# Recognizing a helix-and-loop surface on ADP-ribosyl-(dinitrogen reductase) hydrolase

A surface that mixes exposed backbone, amides, charges and hydrophobic side chains sets a binder a double problem: it must cover the nonpolar groups while supplying partners for the polar ones it takes out of water. An antibody Fv faces such a site on ADP-ribosyl-(dinitrogen reductase) hydrolase from Xanthomonadaceae.

Target sequence: MAQIIISKEISRKLSSKHGVSEVDVHQCFANITGQLLVDLREEHKTDPRTIWFIAPTNKGRLLKVCYVPRGDFYIRTCYPPNDAEMAIYRKHGKPTDF

Starting Fv: VH: QVQLQESGPGLVAPSQSLSITCTVSGFSLSQNNINWVRQPPGKGLEWLGMINIIGQTIYNSALKSRLSISKDNSKSQVFLKMNSLHTDDTARYYCARMQYISFGYWGQGTTVTVSS VL: DIVLTQSPASLSASVGETVTITCRASGNIGKSLAWYQQKQGKSPQLLVYYASKLADGVPSRFSGSGSGTQYSLKINSLQPDDFGSYYCQHKYTPEPTFGGGTKLEIK

All structures here are computer models, and every effect on binding is predicted from them, not measured. The prefixes H: and L: mark the binder's heavy and light chains, each numbered sequentially; unprefixed residues belong to the target.

At the outset, the heavy chain lies against F29, A30 and the following loop, and reaches D97. The light chain meets N31 and the loop from N58 to G60. Each design modifies the best so far, called the working design.

## Design 1: H:I54V/L:Y50A

Variant H:I54V/L:Y50A gives a predicted loss in affinity. In the starting Fv, H:I54 in CDR-H2 rests against F29 and F73, and L:Y50 in CDR-L2 covers G60. Both replacements remove contact surface, but the variant cannot be placed reliably on the target, so that explanation is tentative.

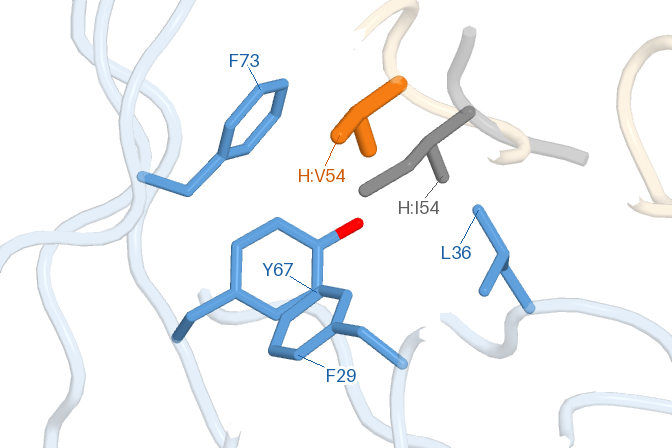
H:I54V, with the old side chain gray, the new one orange, and target residues F29, L36, Y67 and F73 blue. Only one of the repeated predictions is pictured each time, with dashes for its possible hydrogen bonds; the text follows the consensus of the predictions, so the two can differ.

## Design 2: H:I101F/L:G30A

The H:I101F/L:G30A variant's predicted affinity probably sinks below that of the working design. H:I101 in CDR-H3 fits against N31 and N58, while L:G30 in CDR-L1 grazes K59. A phenyl ring may be too bulky beside those amides, although the modelled complex is too uncertain to tell.

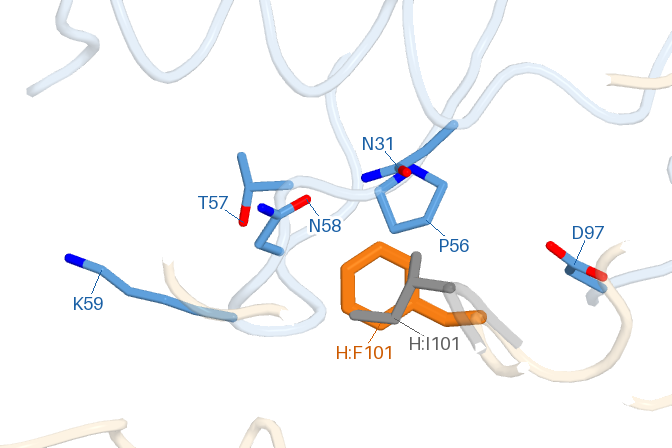
H:I101F with target residues including N31, N58 and D97.

## Design 3: L:K91N/L:T93M

The L:K91N/L:T93M form is expected to grip the target less tightly. In CDR-L3, L:K91 hydrogen-bonds to N31 and, through its backbone, to N58, which L:T93 only brushes. Asparagine may be too short to reach N31, but no dependable structure emerges to confirm this.

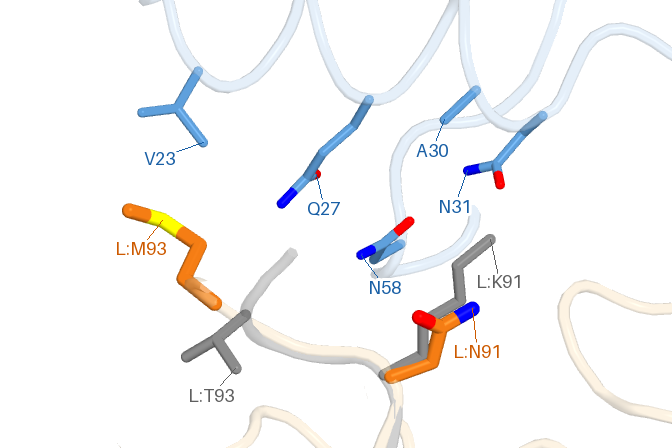
L:K91N/L:T93M with target residues including Q27, N31 and N58.

## Design 4: H:N33R/L:Y92H

For the H:N33R/L:Y92H variant, modelled binding probably deteriorates. H:N33 in CDR-H1 hydrogen-bonds to the A30 backbone, and L:Y92 in CDR-L3 lies along K59. Arginine could crowd the former contact, and histidine offers less surface for the latter. The new binding geometry is unresolved, and the starting Fv remains the working design.

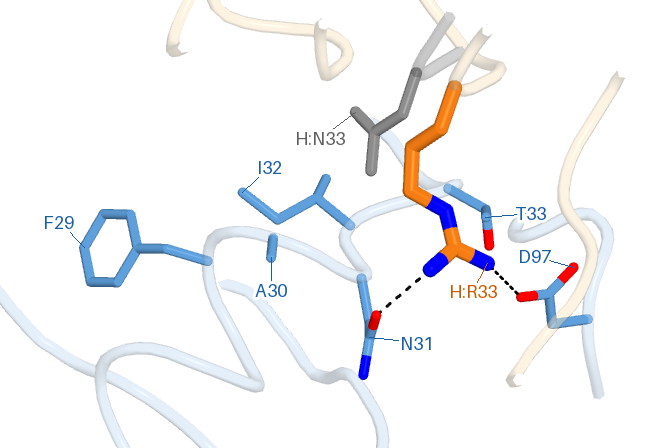
H:N33R with target residues F29 through T33 and D97.

## Design 5: H:Q56M/H:M98Q

The H:Q56M/H:M98Q variant shows better predicted binding. In CDR-H2, H:Q56 only skims the target, whereas methionine settles against I4, F29 and F73. In CDR-H3, the loosely engaged H:M98 becomes a glutamine that hydrogen-bonds to N31. Each side chain appears better matched to its surroundings, nonpolar with nonpolar and amide with amide, though their contributions cannot be separated.

Elsewhere, H:N33 gains a bond to the I32 backbone, while L:K91 loses its bond to N31 and packing at Q35 and D97 loosens. Both replacements are carried forward.

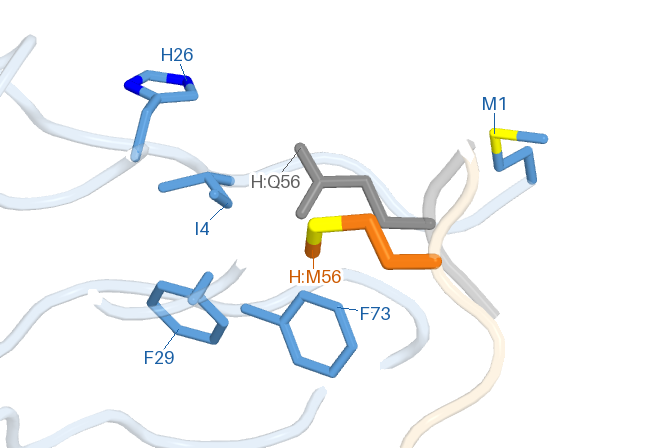
H:Q56M with target residues M1, I4, H26, F29 and F73.

## Design 6: H:I53T/H:Q99K

Variant H:I53T/H:Q99K gives a large computed gain in affinity. H:I53 in CDR-H2 leans on I32; threonine, also branched but bearing a hydroxyl, hydrogen-bonds to that residue's backbone. In CDR-H3, H:K99 touches D97 only lightly, as glutamine does, though its positive charge may help at a distance.

Bonds also form from H:N32 to T96 and from L:K91 to N31, while H:M50 and H:I54 ease away from A30 and F29. The added polar pairing plausibly outweighs the lost packing. This becomes the working design.

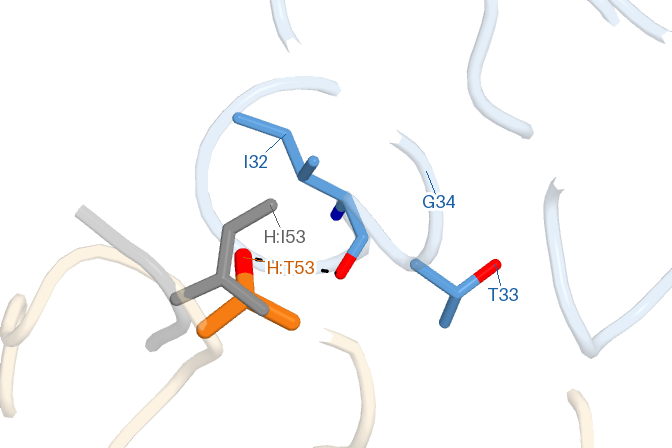
H:I53T with target residues I32, T33 and G34.

## Design 7: H:T53S/H:Y100E

The H:T53S/H:Y100E variant's predicted affinity probably falls below that of the working design. Serine preserves the bond to the I32 backbone. In CDR-H3, glutamate keeps its own backbone bond to D97 but loses the tyrosine's packing and its bond to the D97 backbone. Placing a carboxylate beside an aspartate may also be repulsive. Despite a new bond from L:K91 to N58, the pair is dropped.

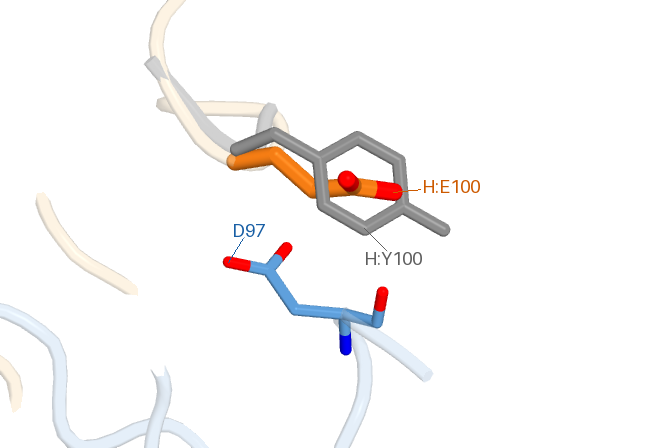
H:Y100E with target residue D97.

## Design 8: L:Y50V/L:P94V

The L:Y50V/L:P94V form is predicted to grip the target far less tightly. The L:Y50 ring spans K59 and G60, whereas valine finds no lasting contact. L:P94V in CDR-L3 merely trades a glancing contact with N58 for others with H26 and Q27.

The bonds from H:N32 to T96 and L:K91 to N31 disappear, despite some new heavy-chain packing. Loss of the ring is a likely contributor, consistent with design 1, but neither design isolates it.

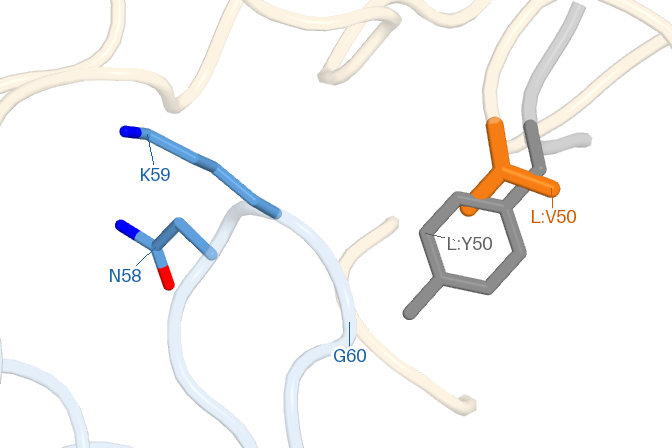
L:Y50V with target residues N58, K59 and G60.

## Design 9: H:N33V/L:S32T

For the H:N33V/L:S32T variant, computed binding probably deteriorates. Valine cannot reproduce the hydrogen bond from H:N33 to the A30 backbone. In CDR-L1, threonine presses against N58 and K59 but lacks the serine's bond to the N58 backbone. H:N32 also releases T96. Extra nonpolar contact from H:M50 and H:I54 apparently fails to repay these losses, and the working design stands.

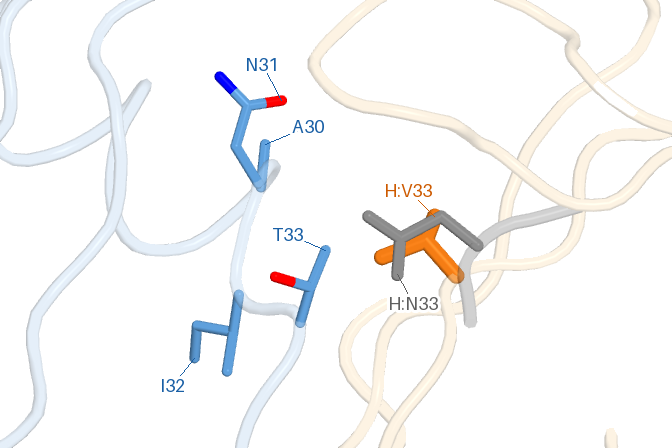
H:N33V with target residues A30, N31, I32 and T33.

## Design 10: H:I58Y/H:Y100L

The H:I58Y/H:Y100L variant shows better modelled binding. In CDR-H2, tyrosine lies against A30, which H:I58 scarcely reaches. H:L100 gives up the bond to the D97 backbone but retains its own backbone bond to D97 and, unlike glutamate, stays in close contact. This suggests that nonpolar bulk can serve here without a hydroxyl. H:Q31 also engages T33. Both replacements enter the working design.

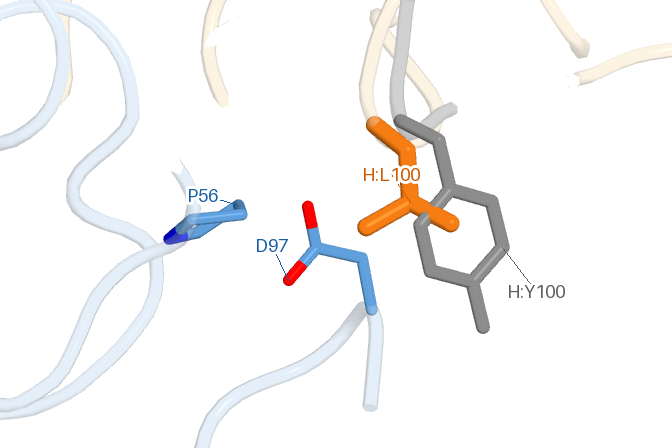
H:Y100L with target residues P56 and D97.

## Design 11: H:N32A/L:K91R

Variant H:N32A/L:K91R gives essentially no change in predicted affinity. Alanine in CDR-H1 abandons the hydrogen bond and packing with T96. Arginine keeps the backbone bond to N58 but loses the bond to N31. The lost bonds seem dispensable here, so their absence alone is unlikely to explain designs 8 and 9. Neither replacement is kept.

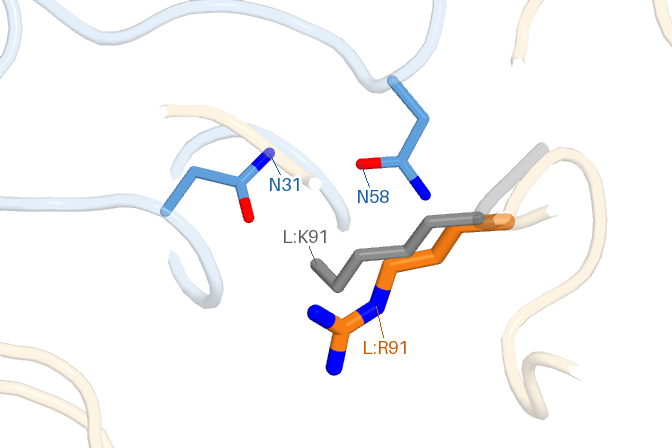
L:K91R with target residues N31 and N58.

## Design 12: H:S30T/L:P94G

The H:S30T/L:P94G variant's predicted affinity probably rises above that of the working design. Neither position, in CDR-H1 or CDR-L3, holds a persistent target contact before or after, so direct contacts do not explain the result.

The loops may settle differently: H:Q31 shifts from T33 to T96, H:I54 meets L36, and L:K91 exchanges its backbone bond to N58 for packing. Both replacements are carried forward.

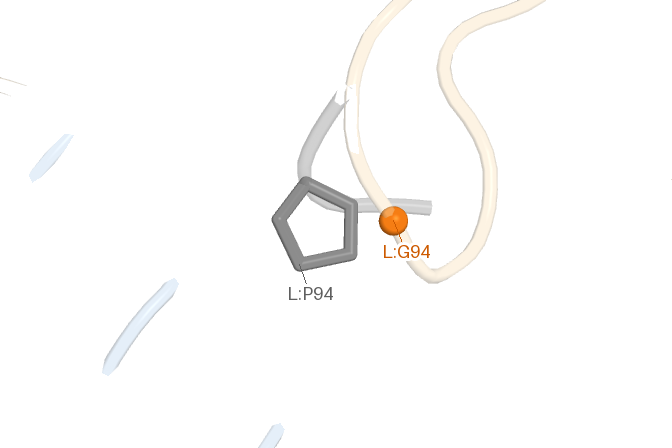
L:P94G, with no target residue near enough to be drawn.

## Design 13: L:G30D/L:Y92D

The L:G30D/L:Y92D form is expected to grip the target about as tightly as the working design. Both aspartates form salt bridges with K59, and L:D92 retains the backbone bonds to Q27 and N58. However, the tyrosine's packing and hydrogen bond with K59 go, as does the bond from L:S32 to N58. These losses and the cost of desolvating charges may cancel the attraction. The pair is not adopted.

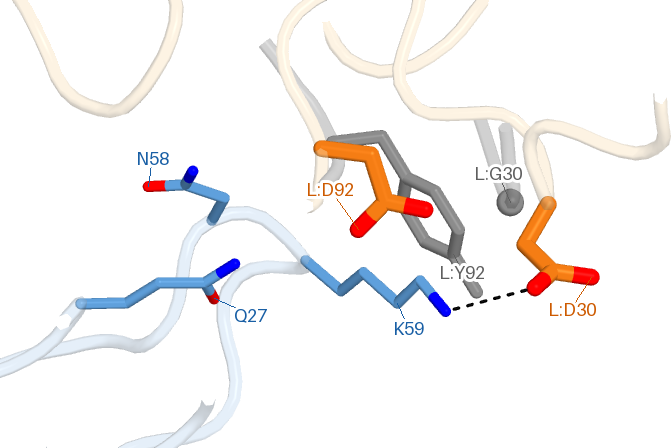
L:G30D/L:Y92D with target residues Q27, N58 and K59.

## Design 14: H:T53I/L:S32H

For the H:T53I/L:S32H variant, predicted binding probably weakens. Restoring isoleucine swaps the bond to the I32 backbone for nonpolar contact. Histidine bonds to the backbone of K59 instead of N58 and rests against that lysine. L:Y50 leaves G60 and L:Y92 loses its bond to Q27, suggesting that the larger side chain disturbs its neighbors. Either replacement could be responsible, and both are discarded.

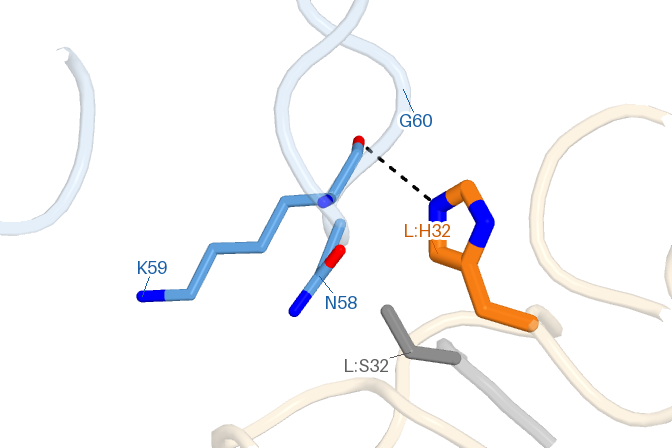
L:S32H with target residues N58, K59 and G60.

## Design 15: H:T53P/H:I54L

The H:T53P/H:I54L variant shows roughly unchanged predicted binding. Proline touches I32 without the threonine's hydrogen bond, while leucine extends the contact at I32 and L36 to F29 and F73. H:N33 loses its bond to A30, and H:Q31 moves from T96 toward G34 and Q35. Broader packing may balance the lost hydrogen bonds. The working design stays as it is.

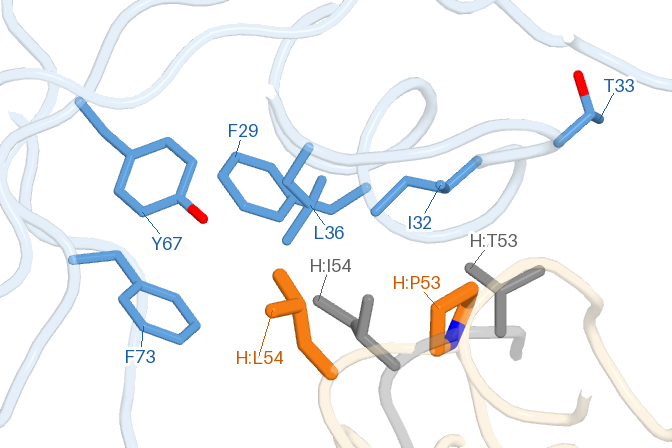
H:T53P/H:I54L with target residues including F29, I32, L36 and F73.

## What the target asks of a binder

The best overall is design 12, predicted to bind far better than the starting Fv, with a confidently modelled interface. It carries H:S30T/H:I53T/H:Q56M/H:I58Y/H:M98Q/H:Q99K/H:Y100L/L:P94G.

Final Fv: VH: QVQLQESGPGLVAPSQSLSITCTVSGFSLTQNNINWVRQPPGKGLEWLGMINTIGMTYYNSALKSRLSISKDNSKSQVFLKMNSLHTDDTARYYCARQKLISFGYWGQGTTVTVSS VL: DIVLTQSPASLSASVGETVTITCRASGNIGKSLAWYQQKQGKSPQLLVYYASKLADGVPSRFSGSGSGTQYSLKINSLQPDDFGSYYCQHKYTGEPTFGGGTKLEIK

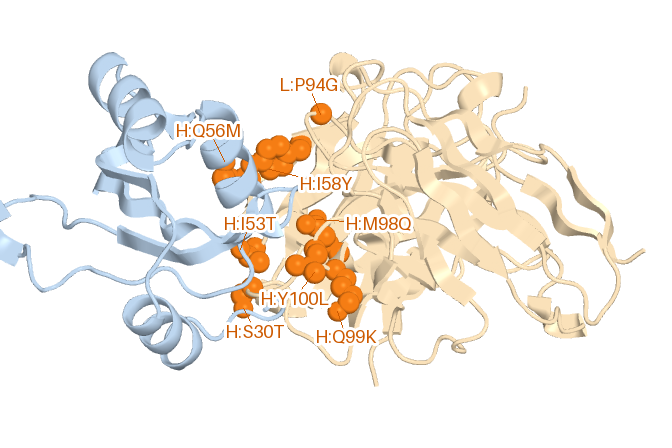
The final complex, with the target pale blue, the binder pale orange and side chains that differ from the start as orange spheres.

The predictions favor compact polar side chains facing the target's backbone: H:N33 at A30 and I32, H:N52 at F29, H:T53 at I32 and L:S32 at N58. Longer amides extend this network, with H:Q98 at N31 and H:Q31 at G93 and K94.

Around these bonds, they favor nonpolar or aromatic cover: H:M56 over I4, F29 and F73, H:I54 at I32 and L36, H:Y58 at A30, H:L100 at D97 and H:I101 at N58. The rings of L:Y92 and L:Y50 cover K59 and G60.

Because replacements come in pairs, single-position preferences remain inferences. The predictions argue against shrinking L:Y50, enlarging L:S32 or H:I101, replacing the amide of H:N33, or placing an acid beside D97. Salt bridges to K59 and broader hydrophobic contact bring no predicted advantage when existing hydrogen bonds are lost in exchange.